# A minibinder for a Geodermatophilus RimJ/RimL-family N-acetyltransferase

A phenylalanine on a strand of the target offers a binder an aromatic surface in a site otherwise rich in arginines and acidic residues. The target is a RimJ/RimL-family protein N-acetyltransferase from Geodermatophilus, and the binder is a helical protein of 70 residues.

Target sequence: MLTARDGAVRIRPVGPGDADLYLALRGNPGTMRDLGGPLPPDRIRAGHAREVAETAAGRAQIVVAEVSTPAGWVPAGNVSLVGSPPAAAEIEWLVLPQHRGRGVARTAVRLLLGLPGAAERWGRVEALPSVGNTASNRLCASLGFTDRGEVDVDFAGRSFRCRRWELDLRAQVPQ

Starting binder: MRLKEYSEASKLLKKMKNSEEVAKALRKADITSLRALWAYADVIDDLKDLSEEEKKKAKEVLKKIYEESQ

A model of the two together, with the target as the first chain:
Amino acid sequence: MLTARDGAVRIRPVGPGDADLYLALRGNPGTMRDLGGPLPPDRIRAGHAREVAETAAGRAQIVVAEVSTPAGWVPAGNVSLVGSPPAAAEIEWLVLPQHRGRGVARTAVRLLLGLPGAAERWGRVEALPSVGNTASNRLCASLGFTDRGEVDVDFAGRSFRCRRWELDLRAQVPQ
Amino acid sequence: MRLKEYSEASKLLKKMKNSEEVAKALRKADITSLRALWAYADVIDDLKDLSEEEKKKAKEVLKKIYEESQ
Repeated sequence: MLTARDGAVRIRPVGPGDADLYLALRGNPGTMRDLGGPLPPDRIRAGHAREVAETAAGRAQIVVAEVSTPAGWVPAGNVSLVGSPPAAAEIEWLVLPQHRGRGVARTAVRLLLGLPGAAERWGRVEALPSVGNTASNRLCASLGFTDRGEVDVDFAGRSFRCRRWELDLRAQVPQ
Repeated sequence: MRLKEYSEASKLLKKMKNSEEVAKALRKADITSLRALWAYADVIDDLKDLSEEEKKKAKEVLKKIYEESQ
């Protein structure tokens, strides 16, 4: 099981015990603003079970980002990396409202993409934040993603203008 | 997660009016992975013009197409 930590943020694989985190993330209107609004609980539970199974099977790499508090580590968000070569893998992230603004998503994404073997496994990674999602676009820029222009994405009965960000893990300079 | 697969499925299915139209469209789709299967199922559940029975029929066709691709 691959884990990583940088200061007050760590990542671990998603597990069966993370249903409450998924409900809190995907049932929240603010968190889902750019993703078509909140999902009903049964659909969230089904998605959680699917993502646990796919992570355990090695078909996806889906992690929980945890933050350090005086009471210990608590779940704060999740990051998902999914794809089938030769297509670019898609990366997505969600962070609970009370943990935003503190670099949790940026750190968790960096840690996930820096895990051993990530370049060989995923190759090229793509993120598709809406153009109005300033925080996510800044995150992509700060982590060295290349802006590849805008694209319209149909989701939840709507069309979203997104910015396509790409990172080629195989071409990164060794740190 | 499922944004790219959901978007592809949504573009294909969003104007369908009944389970027969959905079934015809599904036969043109690339439903070879579990993630595609689940994305198409979620889109079918979101189609406002289909009754619950029609959604059930469409998802049965979806499952059969996936199983045949294995």

Every structure here, and every gain, loss or lack of change in binding, is a computed estimate rather than a measurement. Each round makes swaps in the parent, the best binder so far, and is compared with it.

## The N-terminus and the charges of helix 3

Round 1 combines L3I/M16L/L34E and is predicted to strengthen binding greatly. In helix 1, binder Ile3 keeps leucine's packing on the target's Leu128, Val153 and Phe155, and adds packing and a backbone hydrogen bond with Glu90. In helix 3, Glu34 forms a salt bridge with target Arg59, which leucine only rested against. Binder Tyr6 gains hydrogen bonds to the backbone of target Ala156 and Gly157, while loop position 16 stays out of steady contact. No swap can be credited alone, and all three enter the parent.

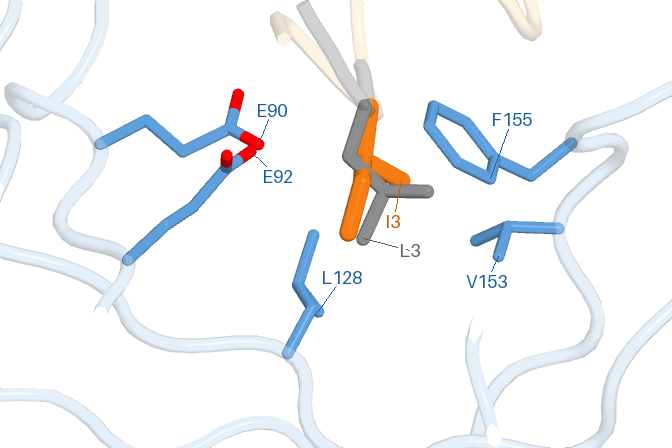
L3I among target Glu90, Leu128, Val153 and Phe155, with the old side chain gray, the new one orange and target residues blue. The close-ups each come from a single predicted structure, whose polar contacts are dashed; the text counts only contacts that most of the models share.

In round 2, D46N is predicted to weaken binding sharply. The binder's Asp46, in helix 3, forms a salt bridge with target Arg43 and packs on Ala156, whereas the variant cannot be placed reliably. Asparagine is nearly the same shape but uncharged, so this parent probably depends on the charge.

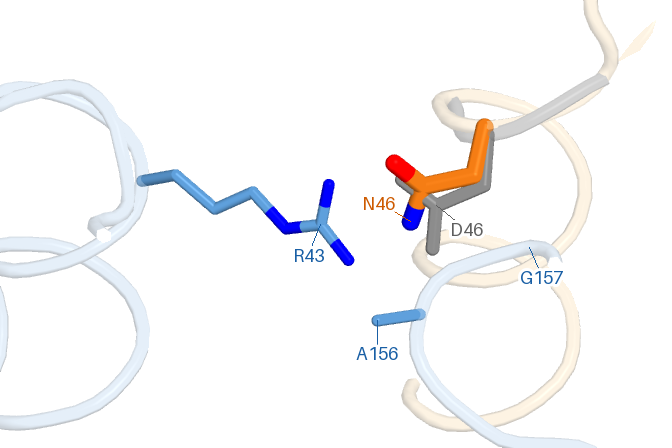
D46N, overlaid on the parent's pose, near target Arg43, Ala156 and Gly157.

Round 3 tries M1H/R2I/I3V, a set predicted to be strongly deleterious. Binder His1 still reaches target Phe155 but lacks methionine's packing on Leu35 and Glu92. Binder Ile2 stays on target Val82 without arginine's salt bridges to Glu51 and Glu54, and Val3 keeps isoleucine's partners. Poorer packing at the binder's tip may contribute, though the swaps cannot be separated.

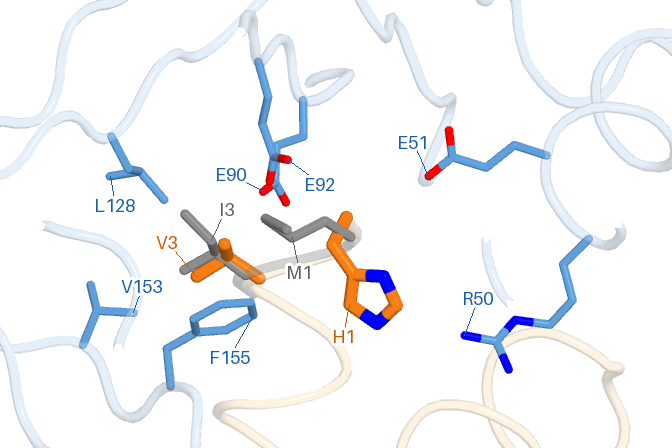
I3V and M1H with target Glu51, Glu90, Glu92, Leu128, Val153 and Phe155.

For R2N/K4L/I65A, in round 4, the prediction is much weaker binding. Binder Asn2 trades arginine's salt bridges for a hydrogen bond to target Glu90. Binder Leu4 packs on target Leu128 but gives up lysine's salt bridge to Glu126, and position 65 in helix 4 has no steady contact either way. The pose shifts, and removing two positive charges beside an acidic patch is one possible cause.

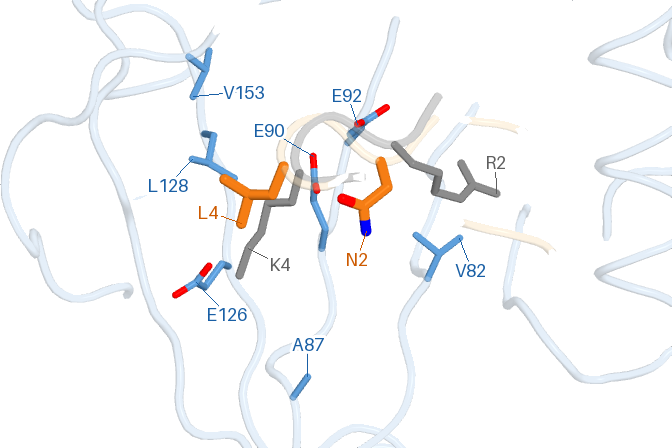
R2N and K4L near target Val82, Glu90, Glu126 and Leu128.

## The surface facing target Arg43 and its flanks

Round 5 makes the single swap D42W, which is predicted to be neutral. In helix 3, the binder's Asp42 forms salt bridges with target Arg43 and Arg50, while tryptophan packs on Leu39, Arg43 and Phe155. The new nonpolar contact appears to roughly offset the lost charge pairing. The parent keeps aspartate.

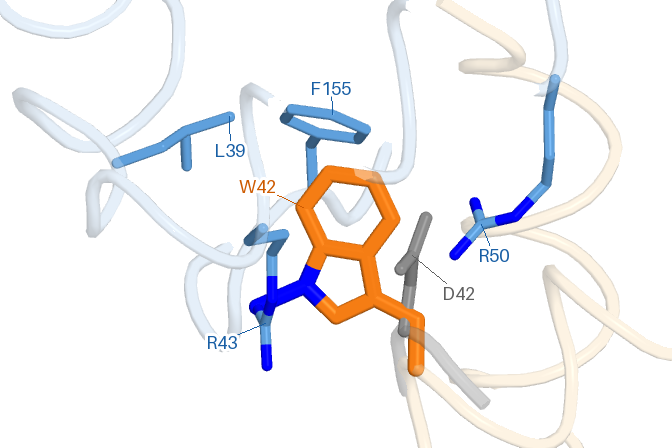
D42W beside target Leu39, Arg43, Arg50 and Phe155.

I3S/D46F/K48M, in round 6, is predicted to weaken binding severely, and no dependable pose emerges. Serine is small and polar where binder Ile3 fills a largely hydrophobic patch. Phenylalanine removes the charge examined in round 2, and methionine cannot replace the hydrogen bond from the binder's loop residue Lys48 to the backbone of target Gly157. Any of these could matter.

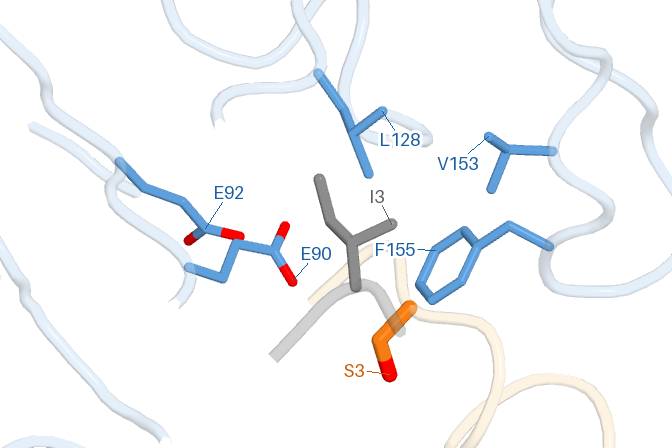
I3S with target Glu90, Leu128, Val153 and Phe155.

Round 7 pairs S10D/D42V and is predicted to be highly deleterious, leaving the binder's position uncertain. Binder Ser10, in helix 1, hydrogen-bonds to target Asp154, so an aspartate there would probably be repelled. Valine at 42 gives up the salt bridges to target Arg43 and Arg50 while offering far less surface than tryptophan.

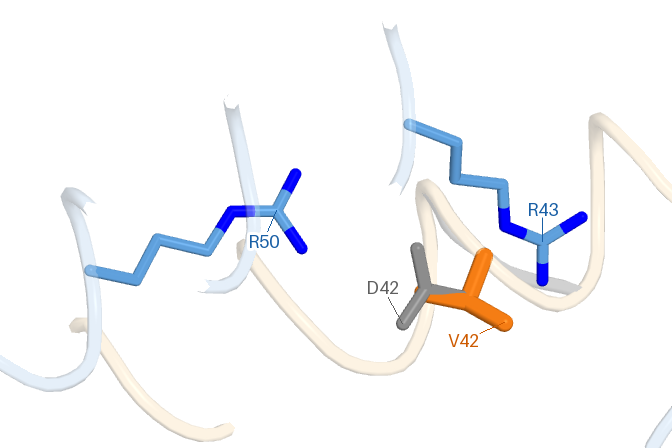
D42V, overlaid on the parent's pose, next to target Arg43 and Arg50.

With M1L/D46Y in round 8, binding is predicted to weaken greatly. The variant has no trustworthy pose. In the parent, binder Met1 packs on target Leu35, Glu92 and Phe155, where branched leucine may fit less well. Losing the charge of binder Asp46 could also be enough by itself.

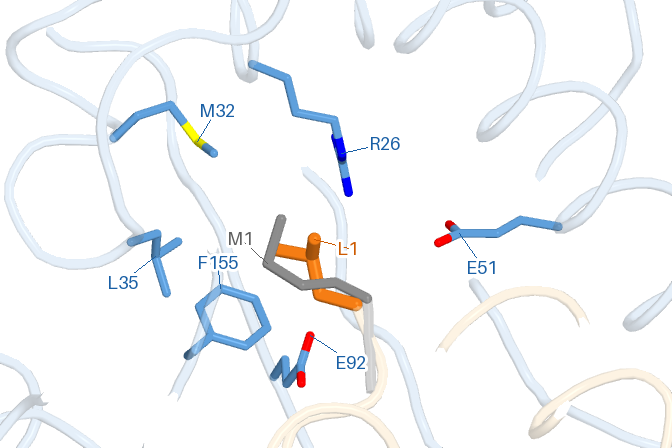
M1L among target Arg26, Leu35, Glu51, Glu92 and Phe155.

## The N-terminal loop and helix 1

Round 9 introduces R2L/A41G, which is predicted to be beneficial. Binder Leu2 gives up arginine's salt bridges to target Glu51 and Glu54 and packs on Val82, Ser84 and Glu90. In helix 3, binder Ala41 only grazes target Arg50, and glycine makes no steady contact. The salt bridges evidently can be spared, but the contacts do not show which swap helps. Both pass into the parent.

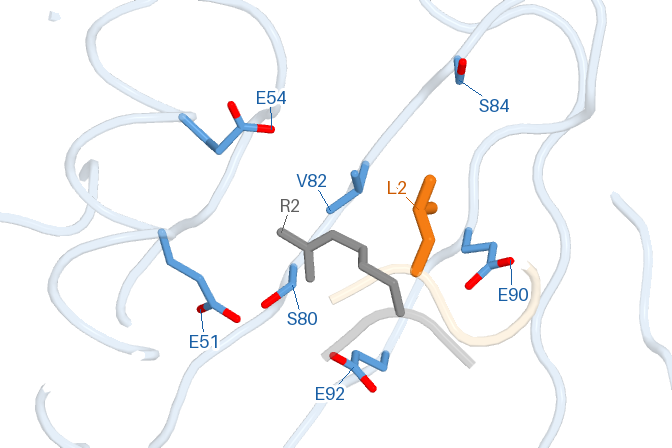
R2L with target Glu51, Glu54, Val82, Ser84 and Glu90.

I3D, alone in round 10, is predicted to weaken binding drastically, and the complex is no longer modelled with confidence. Binder Ile3 lies on target Leu128, Val153 and Phe155. Aspartate would bring a charge into that nonpolar patch, close to the target's Glu90 and Glu92, which likely explains the loss.

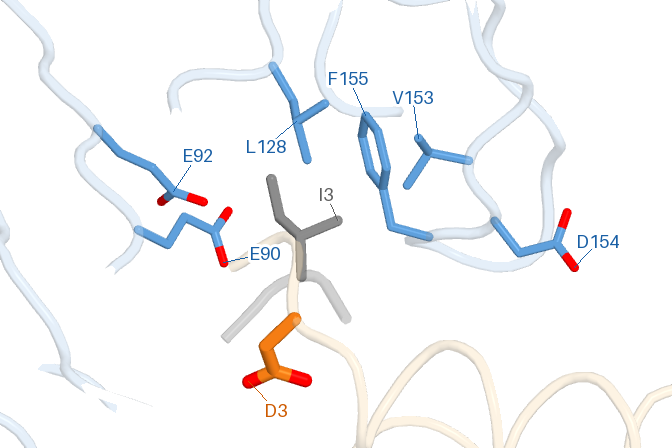
I3D among target Glu90, Glu92, Leu128, Val153 and Phe155.

In round 11, Y6T/S10V is predicted to be very deleterious, with no settled pose. Binder Tyr6 lies along target Asp154, Phe155 and Ala156 and hydrogen-bonds to the backbone of Ala156 and Gly157. Threonine is probably too short to do the same, and valine lacks the hydroxyl that binder Ser10 offers target Asp154.

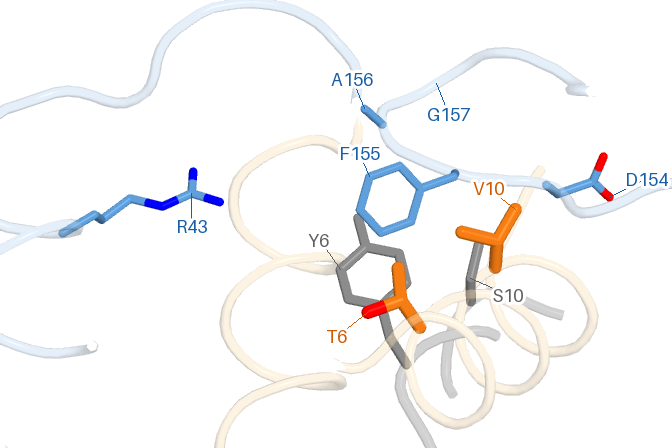
Y6T and S10V beside target Asp154, Phe155, Ala156 and Gly157.

Round 12 makes only Y6F, and binding is predicted to weaken substantially. The binder's ring still packs on target Phe155, but loses its contact with Asp154 and its hydrogen bonds to the Ala156 and Gly157 backbone. Binder Ser10 also lets go of target Asp154. Since the swap removes just a hydroxyl, that group appears to hold helix 1 against this loop of the target.

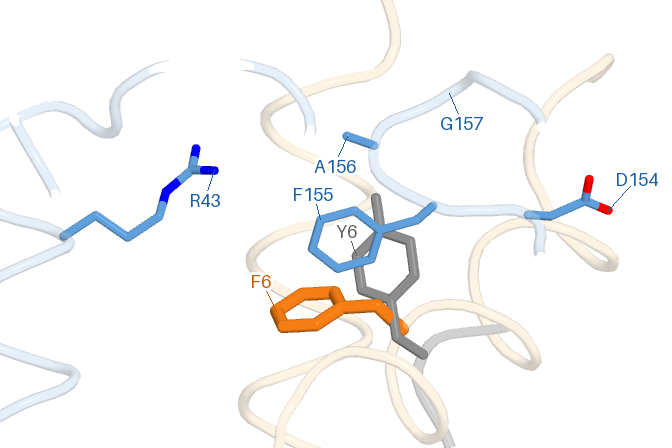
Y6F with target Asp154, Phe155, Ala156 and Gly157.

## Helices 1 and 3 around target Phe155

Round 13 returns to D42W, which in the current parent is predicted to strengthen binding. Binder Asp42 now has a salt bridge only with target Arg50, and tryptophan packs on Leu39, Arg43, Phe155 and Ala156. Binder Met1 gains packing on target Arg26 and backbone hydrogen bonds to Glu51 and Glu92, although Leu2 and Ile3 move off Glu90. The swap that is neutral in round 5 may pay here because, after R2L/A41G, aspartate has less to lose. Trp42 joins the parent.

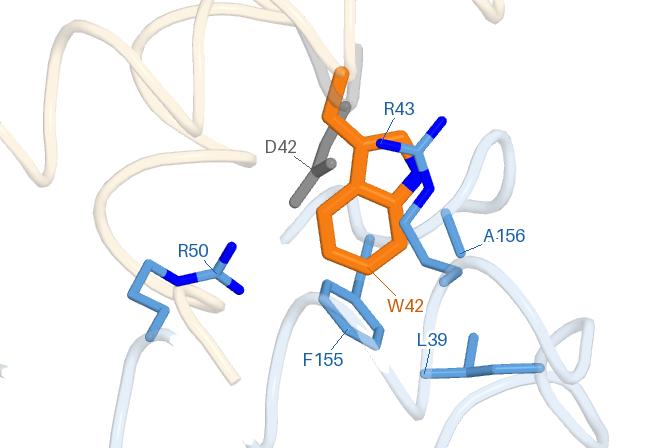
D42W with target Leu39, Arg43, Arg50, Phe155 and Ala156.

I3L/S10N/W42D, in round 14, is predicted to weaken binding considerably. Binder Leu3 merely brushes target Glu90, where isoleucine packs on Glu92 and Phe155. Binder Asn10 loses serine's hydrogen bond to target Asp154. Binder Asp42 restores salt bridges to target Arg43 and Arg50 at the cost of tryptophan's packing. That reversal undoes round 13 and probably accounts for part of the drop.

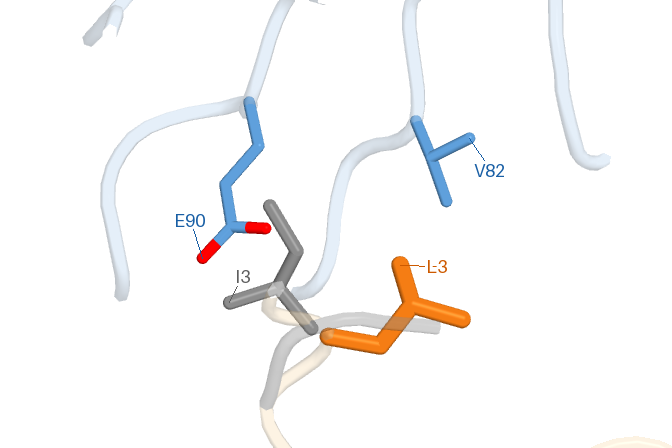
I3L near target Val82 and Glu90, with the parent overlaid on the variant's pose.

The Y6S swap of round 15 is predicted to be severely deleterious and yields no reliable placement. Serine has a hydroxyl, but no ring to cover target Phe155 or to carry that hydroxyl out to Gly157. Together with Y6F, this suggests that binder position 6 needs both features.

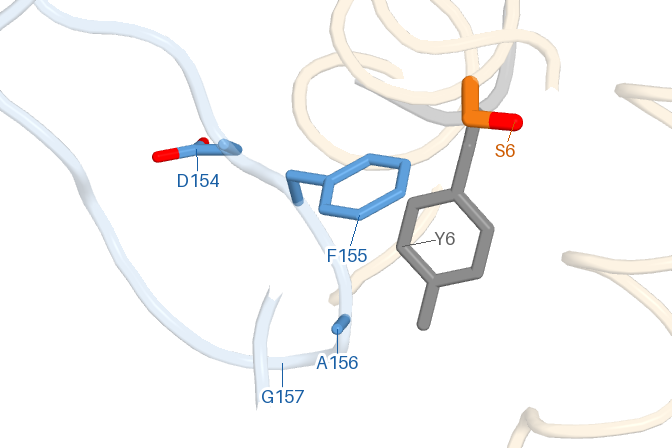
Y6S beside target Asp154, Phe155, Ala156 and Gly157.

Round 16 applies L2I/S7K, and much weaker binding is predicted, with the pose in doubt. Binder Leu2 packs on target Arg50. Binder Ser7, in helix 1, sits tight against target Val153 and Asp154, hydrogen-bonding to the Asp154 backbone. Lysine may be too long for that space despite the acid nearby, though the change at position 2 could also contribute.

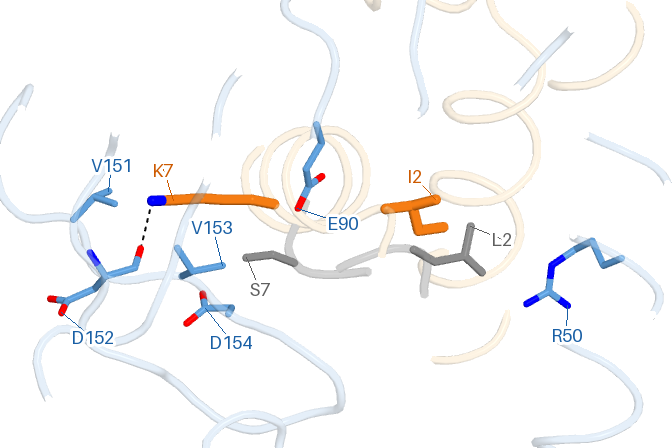
S7K and L2I with target Arg50, Asp152, Val153 and Asp154.

In round 17, S7D/D46M is predicted to be strongly deleterious, and the binder finds no convincing position. Aspartate at 7 would face the target's Asp152 and Asp154, inviting repulsion. Binder Asp46 only skims target Ala156 and Gly157 in this parent, so its earlier salt bridge cannot simply be invoked, and either swap may be responsible.

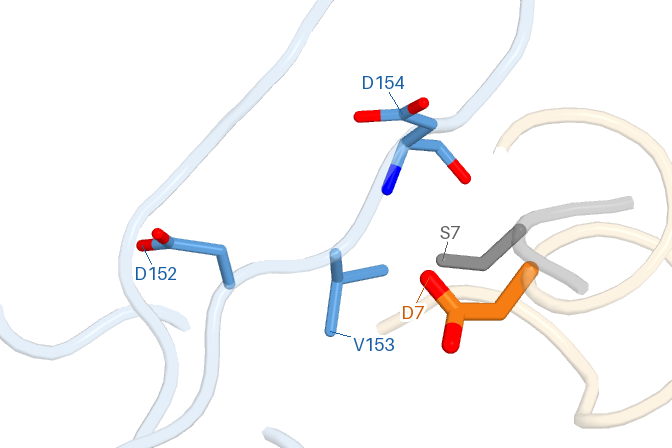
S7D, overlaid on the parent's pose, near target Asp152, Val153 and Asp154.

Y6W/R35I, in round 18, is predicted to weaken binding markedly, with no well-defined complex. Tryptophan is aromatic but bulkier than binder Tyr6, and is unlikely to reproduce its hydrogen bond to target Gly157. In helix 3, binder Arg35 packs on target Val82 and forms a salt bridge with Glu54, which isoleucine cannot make.

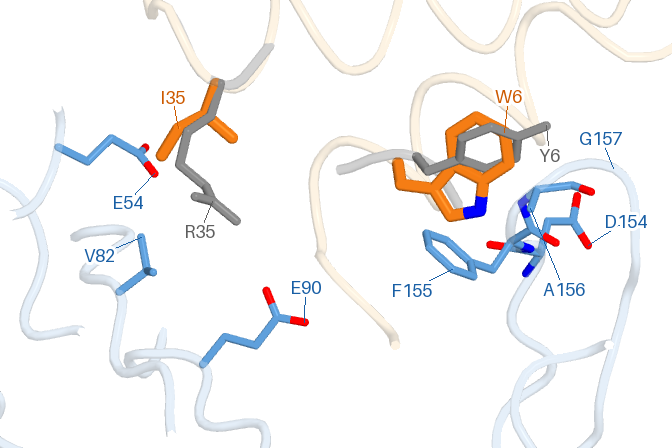
Y6W and R35I, overlaid on the parent's pose, with target Glu54, Val82, Phe155 and Gly157.

## The whole interface

The best design is the one from round 13, carrying R2L/L3I/M16L/L34E/A41G/D42W. Its interface is modelled with confidence, and it is predicted to bind much more strongly than the starting binder.

Final binder: MLIKEYSEASKLLKKLKNSEEVAKALRKADITSERALWAYGWVIDDLKDLSEEEKKKAKEVLKKIYEESQ

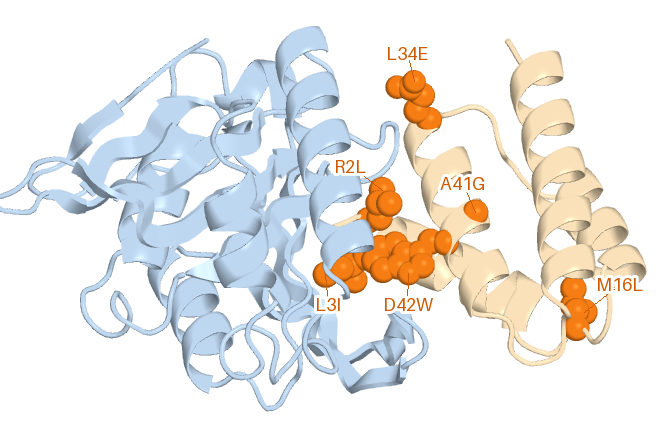
The final complex, with the target pale blue, the binder pale orange and side chains that differ from the start as orange spheres.

The predictions favor a binder that surrounds target Phe155 with nonpolar and aromatic side chains: Met1, Ile3, Tyr6 and, alongside Leu2 and Gly41, Trp42. The clearest preferences are for a hydrophobic residue at 3 and for tyrosine at 6, whose ring packs on the target while its hydroxyl reaches the backbone at Gly157.

Along target Val153 and Asp154, small hydroxyl side chains are favored at binder positions 7 and 10, although their replacements come only in combination with other swaps. Around this center, the model pairs binder Lys14 with target Asp154, Glu34 with Arg59, Arg35 with Glu54 and Asp45 with Arg43, while binder Leu2 and Trp38 pack on target Arg50.

The predictions argue against an acid at binder position 3 and against removing either the ring or the hydroxyl of Tyr6. Acids facing target Asp154 are also suspect. Binder Asp46 is best retained, since every variant that replaces it is predicted to bind far more weakly, even though it has little direct contact in the final model.